Our target is a protein tyrosine phosphatase from Symbiodiniaceae, possibly a single domain of a larger protein. The site we are looking at is part helix and part loop, with charged, polar and hydrophobic side chains close together.

Here is the target's sequence: MGSFPSHLPASNQLSPDEEKNYLSKVYSQLRQADWQHRPAPQPALLCDWGLYVGGLNEASDAALMQDLDIRAIVNTASSMCIYTPRGAVPPSEMRLLHIDADDSDYPLLEKHFEAFEHFVSEAKANGWKTLVHCQAGMNRSTGLCVAYLIHSEHLRLMEAIHLVVERRGLVLTNPSFVKQLVRLAHKEHLLD

And here is the starting design, a helical minibinder of 63 residues: MTEEEIRAEGRRMAEELVEKFKDVENPDEHFLRGANVIVASGVSNELFRAAKQFLKQLVDEAS

The predicted pose of the binder on its target:
Amino acid sequence: MGSFPSHLPASNQLSPDEEKNYLSKVYSQLRQADWQHRPAPQPALLCDWGLYVGGLNEASDAALMQDLDIRAIVNTASSMCIYTPRGAVPPSEMRLLHIDADDSDYPLLEKHFEAFEHFVSEAKANGWKTLVHCQAGMNRSTGLCVAYLIHSEHLRLMEAIHLVVERRGLVLTNPSFVKQLVRLAHKEHLLD
Amino acid sequence: MTEEEIRAEGRRMAEELVEKFKDVENPDEHFLRGANVIVASGVSNELFRAAKQFLKQLVDEAS
Repeated sequence: MGSFPSHLPASNQLSPDEEKNYLSKVYSQLRQADWQHRPAPQPALLCDWGLYVGGLNEASDAALMQDLDIRAIVNTASSMCIYTPRGAVPPSEMRLLHIDADDSDYPLLEKHFEAFEHFVSEAKANGWKTLVHCQAGMNRSTGLCVAYLIHSEHLRLMEAIHLVVERRGLVLTNPSFVKQLVRLAHKEHLLD
Repeated sequence: MTEEEIRAEGRRMAEELVEKFKDVENPDEHFLRGANVIVASGVSNELFRAAKQFLKQLVDEAS
């Protein structure tokens, strides 16, 4: 059963040309990242309440996780990034969400954003500083974090993109994830 | 690998990636798709930086 009547509501459709224009804006911003190194400090703080994004190197650094008082971890590459989570509390008390996402043409938001958003919003409500990571801290983890910034923190698309590039550097090199974020921002009325 | 060998291999990787994604119209997307392959390859930091630098240069020249 199609959801499209013979005429489409103009306000709820993103035309192919509009989508291409927003994709180009995002790609241009992503390319401005520092090519030689990630900014300091890492992992990247994205929300003042304590949402961090990083890679396996940060996630597996027990001293760093303890220094940042990390109480919750989202491992977005759970089948490939296997390690013992460390943080503010013993491993058995750490709050963990395991997501087995691919860094490919993969429906990241459709498959995982609902569970991700619930977990991170619960962490925020409890005051738990949270690390979201994958292997490189570049695509799967940042894709979900940017989606959270748009949906739950109400940042406009380009504000969220600017923030994550400023704090993490080169990110979102997966064009499928960029497209999903543009479409999410449109749905949320946060493209501009 | 020596510094010279790293630069040569970085350039070779970048040339291969520029050709692989030559049909991508947007040059920023072209660059980012090449960068994504370099990240996925797991090469050393030194080779990674060299490959990314040459990729940027070659994509800009091809546009």

Every structure and binding effect you will meet here is computed, and none is measured.

At the start, the binder's second helix lies against the target's Tyr27, Leu30 and Arg31 and reaches over to Met138, Thr173 and Pro175. Its third helix meets the target's Arg31, Trp35 and Leu170, and a binder loop makes polar contacts with the target's Lys20 and Ser24. Each candidate makes one substitution in the best design so far and is compared with that design.

We begin with R49K, in the third helix, and predicted affinity for the target is maintained. The arginine only grazes the target's Gln36, while the lysine rests against it. Both are long and positively charged, so this peripheral position probably sees little difference. We keep the starting design.

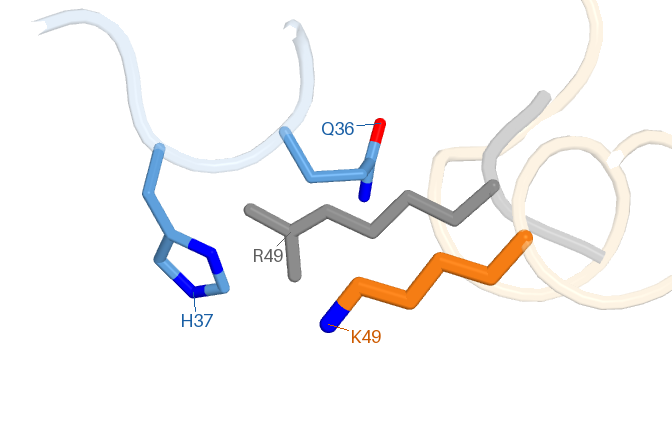
R49K beside the target's Gln36 and His37, with the old side chain in gray, the new one in orange and target residues in blue. Throughout, dashed lines are the polar contacts of just the one model drawn; a bond that most other predictions lack is treated as absent in the text.

Incorporating N36H, in the second helix, is expected to leave affinity about where it is. Asparagine hydrogen bonds to the target's Asn139 and Thr173. Histidine loses the bond to Asn139 but still bonds to and lies against Thr173, which may be the more useful partner. The asparagine stays.

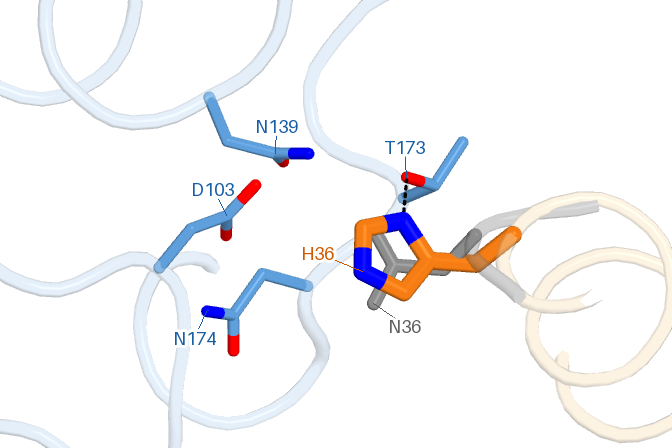
N36H with the target's Asp103, Asn139, Thr173 and Asn174.

The E29D candidate, also changed in the second helix, is predicted to be by far the weaker binder. Glutamate lies against the target's Tyr27, and with aspartate the binder has no reliable placement. The charge is the same, so the likely issue is the missing methylene, which shortens the reach toward the ring and makes the residue less suited to a helix. We keep glutamate.

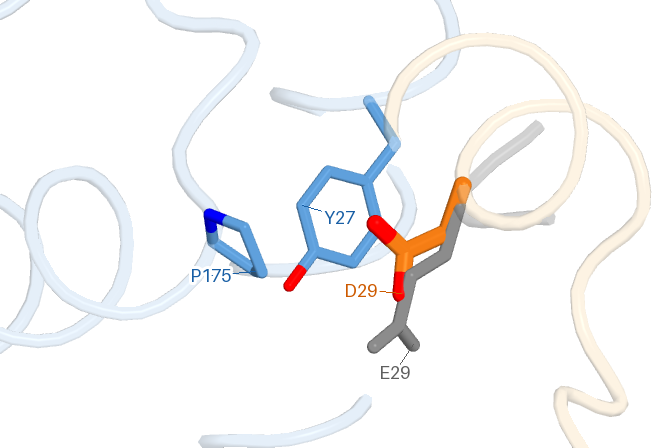
E29D laid onto the earlier design's pose, near the target's Tyr27 and Pro175.

The modeled complex suggests that K56I, in the third helix, hardly changes binding. Lysine leans on the target's Trp35 but brings its positive charge close to that of Arg31. Isoleucine removes the charge, gives up the tryptophan contact and only brushes Arg31. Perhaps the gain and loss cancel, and we do not carry it forward.

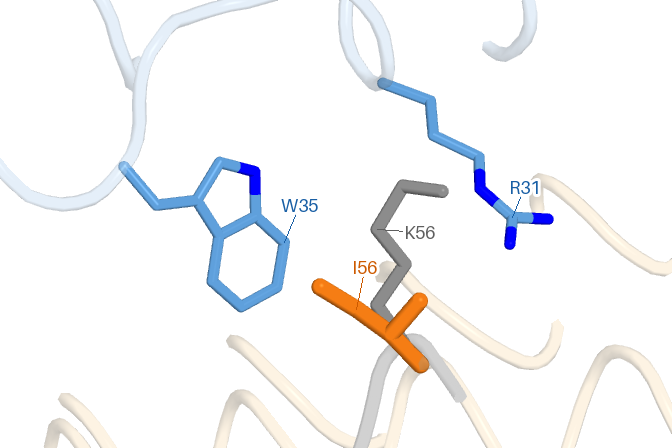
K56I with the target's Arg31 and Trp35.

With R33K in the second helix, the binder is predicted to hold the target more loosely. Arginine rests on the target's Pro175, whereas the lysine candidate cannot be positioned with confidence. Arginine's longer reach and flat guanidinium group may cover a proline ring better than lysine can. Arginine remains.

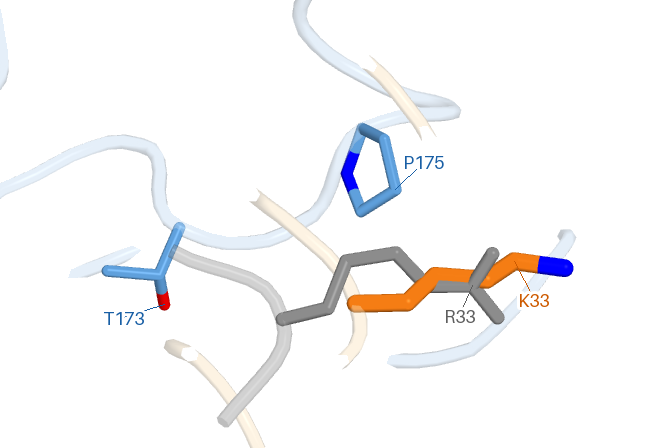
R33K with the target's Thr173 and Pro175.

Next is P27Y, at the beginning of the second helix, and predicted affinity worsens greatly. Proline makes only a glancing contact with the target's Arg31, so that contact does not explain why the tyrosine candidate lacks a convincing bound arrangement. Proline may help set the start of the helix, or the large ring may not fit. We keep proline.

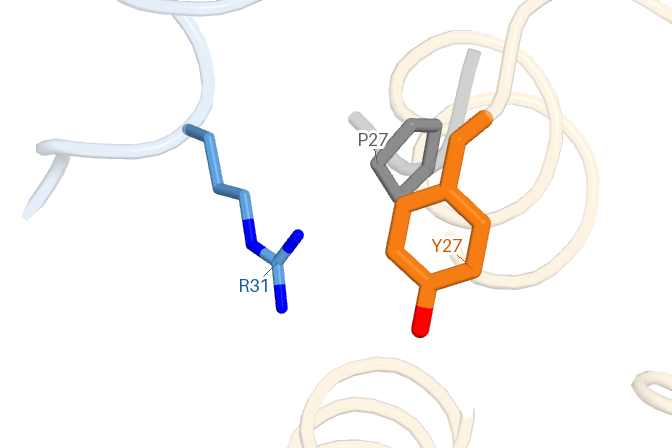
P27Y laid onto the earlier design's pose, beside the target's Arg31.

Incorporating A35I, in the second helix, is predicted to boost affinity. Alanine just reaches the target's Thr173, and isoleucine lightly touches both Thr173 and Leu170. Meanwhile, the binder's Phe31 loses its contact with the target's Trp35. The new contact is modest, but a larger hydrophobic side chain plausibly fills spare room beside the leucine. This becomes the best design so far.

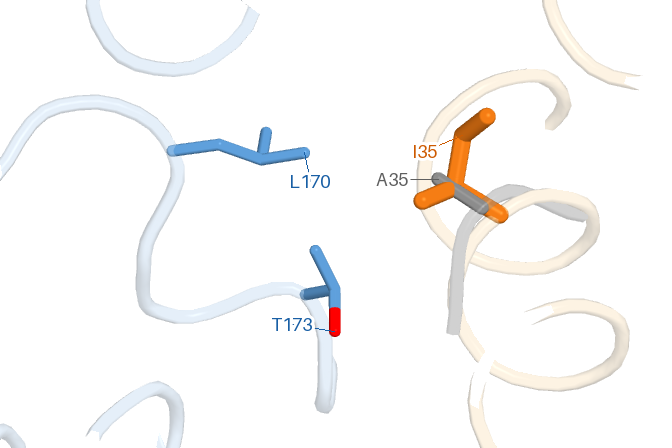
A35I with the target's Leu170 and Thr173.

The L32N candidate, built from that design, is computed to be a much weaker binder. From the second helix, leucine nestles among the target's Tyr27, Leu30 and Thr173. With asparagine, the binder's position becomes uncertain. The two residues are similar in size, so the probable cost is putting an amide, which needs hydrogen bonding partners, against a largely nonpolar patch. Leucine stays.

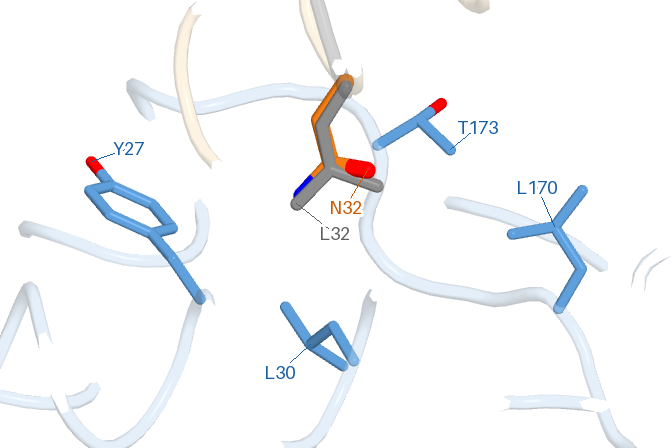
L32N laid onto the earlier design's pose, among the target's Tyr27, Leu30, Leu170 and Thr173.

The modeled complex suggests that F48Y, in the third helix, tightens binding. Phenylalanine has no consistent contact with the target. Tyrosine hydrogen bonds to the target's Asp34 and settles against Trp35 and Gln36. Nearby, the binder's Val39 now meets the target's Trp35, and the binder's Asn45 touches and hydrogen bonds to the target's Gln36. One added hydroxyl seems to give the ring a polar anchor and bring its neighbors against this loop. We carry F48Y forward with A35I.

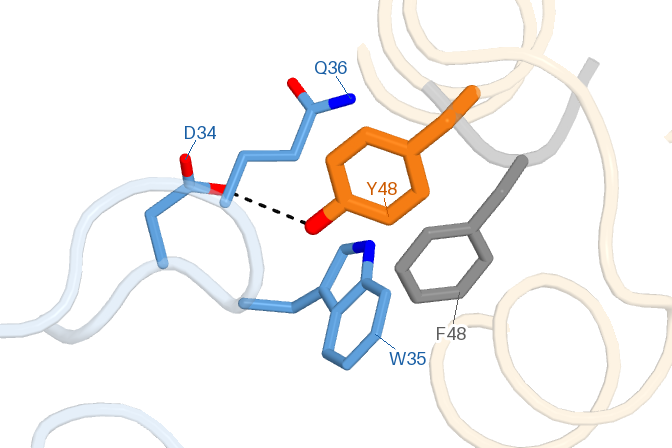
F48Y with the target's Asp34, Trp35 and Gln36.

With F31D in the second helix, the binder is expected to bind far more loosely. Phenylalanine lies against the target's Arg31, and the aspartate candidate yields no trustworthy complex. You might expect an acid to pair well with arginine, but arginine also offers a broad surface for packing, and a short carboxylate probably cannot replace a ring there. We keep phenylalanine.

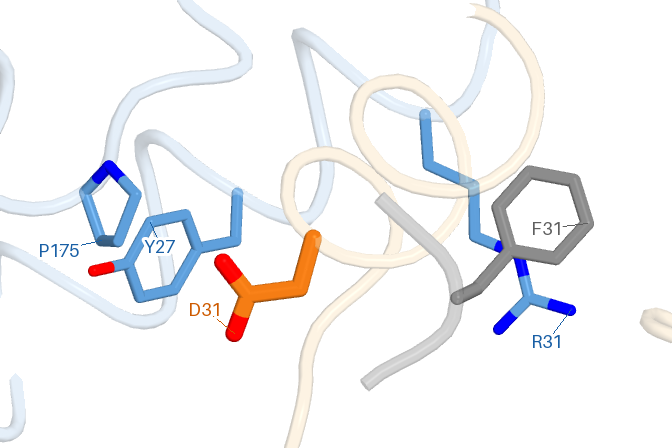
F31D laid onto the earlier design's pose, with the target's Tyr27, Arg31 and Pro175.

At the same position comes F31L, and predicted affinity falls sharply. Leucine still contacts the target's Arg31, but the binder's Asp28 loses the target's Ser28, and the binder's Asn45 lets go of the target's Gln36. Taken with the aspartate result, this suggests that hydrophobicity alone is insufficient, and that the size and flat shape of the ring help seat the wider interface. Again, phenylalanine stays.

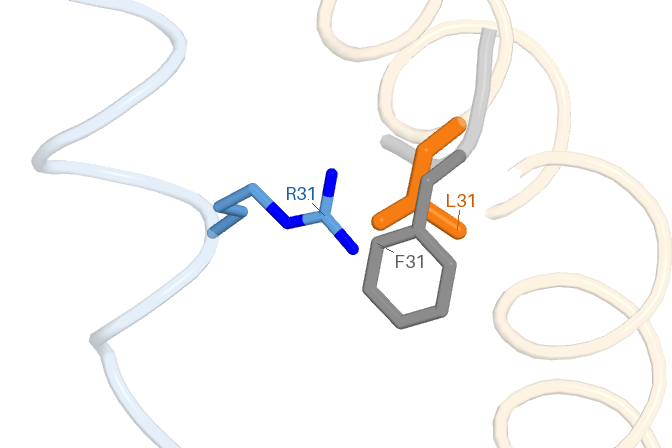
F31L beside the target's Arg31.

Incorporating K56N, in the third helix, is predicted to raise affinity. Lysine still places a positive charge near the target's Arg31. Asparagine is neutral and hydrogen bonds with that residue, including through backbone. Recall that isoleucine also removed the charge, in an earlier design, without a gain, so the benefit likely comes from offering Arg31 a polar partner as well. K56N joins the best design so far.

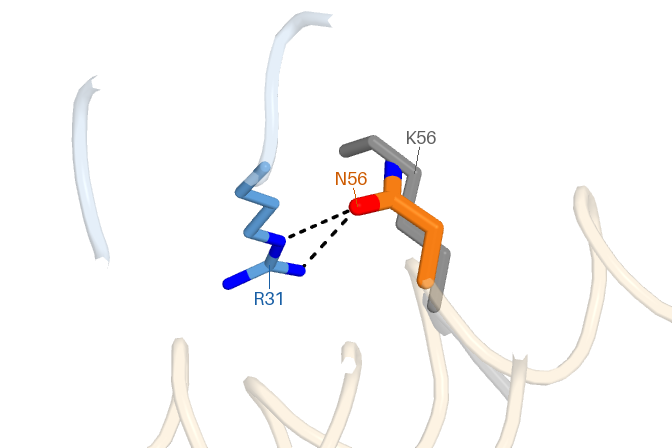
K56N beside the target's Arg31.

The K52A candidate, changed one turn earlier in that helix, is predicted to be the stronger binder. By this stage, lysine forms a salt bridge with the target's Asp34. Alanine gives that up and sits against the target's Trp35. The binder's Phe31 regains that tryptophan too, and the target's Arg38 picks up a backbone hydrogen bond with the binder's Val43 and packing from its Tyr48. In exchange, the binder's Val39 and Asn45 lose the target's Trp35 and Gln36, respectively. A small side chain may let the helix and the target loop fit together differently, in a way worth more than the salt bridge. We carry K52A forward.

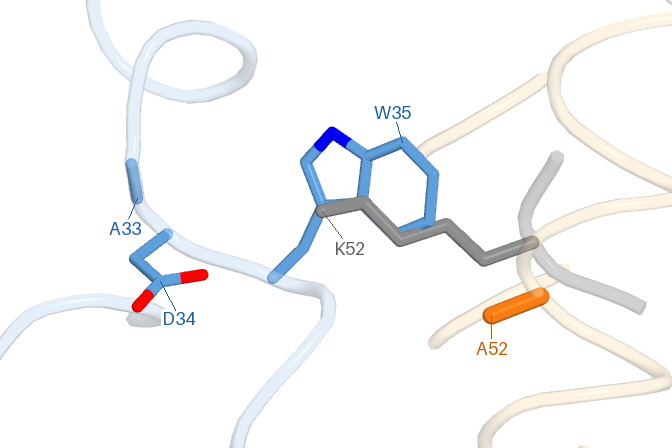
K52A with the target's Ala33, Asp34 and Trp35.

The modeled complex suggests that E29I, in the second helix, greatly loosens binding. Isoleucine touches the target's Tyr27, as glutamate does, but the binder's Arg33 comes away from the target's Pro175. Aspartate kept the charge, isoleucine keeps the contact, and both fare badly. The position may need glutamate's combination of a slender, flexible stem and a charged tip, and we leave it unchanged.

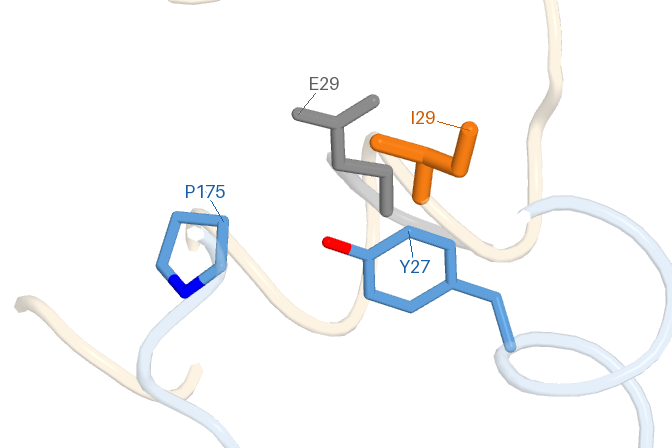
E29I with the target's Tyr27 and Pro175.

With E9A in the first helix, the binder is expected to bind much as before. Neither glutamate nor alanine makes a lasting contact with the target, which fits a position away from the interface. We do not take up this substitution.

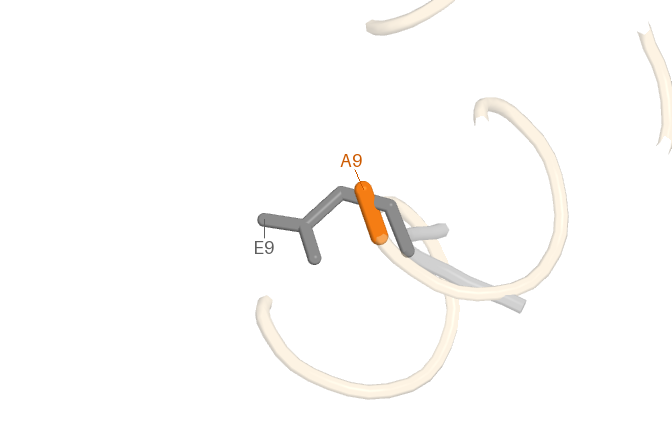
E9A, with no target residue close enough to be drawn.

Now consider R49H, in the third helix, where predicted affinity holds about level. Arginine skims the target's Gln36 and His37, while histidine rests on Gln36 and hydrogen bonds to its backbone. As with lysine here, closer contact brings no clear benefit, perhaps because it only replaces interactions with water. We keep arginine.

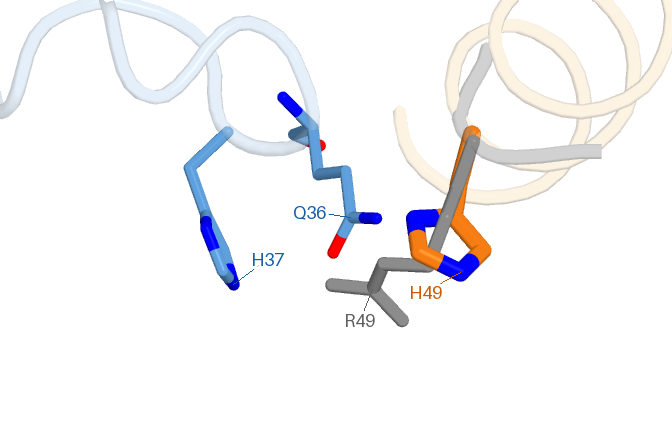
R49H with the target's Gln36 and His37.

The best design overall therefore carries A35I, F48Y, K52A and K56N. It is predicted to bind far better than the starting design, and its interface is modeled with confidence.

Here is its sequence: MTEEEIRAEGRRMAEELVEKFKDVENPDEHFLRGINVIVASGVSNELYRAAAQFLNQLVDEAS

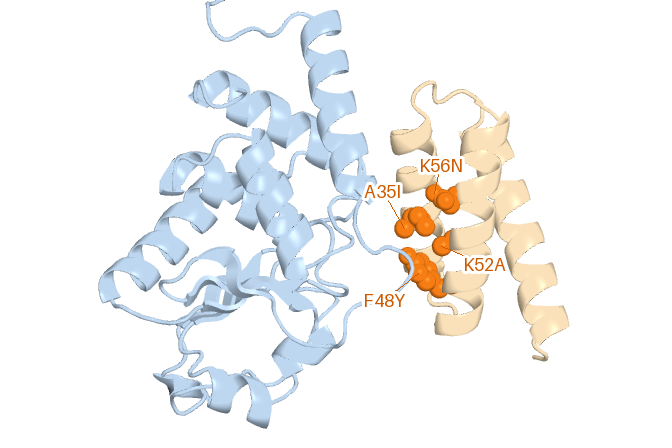
The whole final complex, with the target in pale blue, the binder in pale orange and the side chains that differ from the start as orange spheres.

So what does this target want from a binder? Along the binder's second helix, the predictions favor well-fitted packing: a leucine at 32 against the target's Tyr27, Leu30 and Thr173, an aromatic ring at 31 against its Arg31 and Trp35, and a larger hydrophobic residue such as isoleucine at 35 beside its Leu170. They also favor keeping the binder's Pro27 and its long Glu29 and Arg33 side chains, the latter pair reaching the target's Tyr27 and Pro175. Binder position 36 accepts either asparagine or histidine as a hydrogen bonding partner for the target's Thr173.

Along the third helix, they favor tyrosine at 48, which in the final model bonds to the backbone of the target's Trp35 and lies against Trp35 and Arg38. They prefer a small residue at 52, facing that tryptophan, and a neutral hydrogen bonding residue at 56, facing the target's Arg31. That arginine also forms salt bridges with the binder's Asp28 and Asp60, though neither was varied. Binder positions 9 and 49 are indifferent to the substitutions tried.

What the predictions advise against is a positive charge facing the target's Arg31, a long side chain like lysine at binder position 52, small polar residues at 31 or 32, and the assumption that a similar residue will do. On the second helix, even glutamate to aspartate, arginine to lysine and phenylalanine to leucine are each predicted to cost affinity.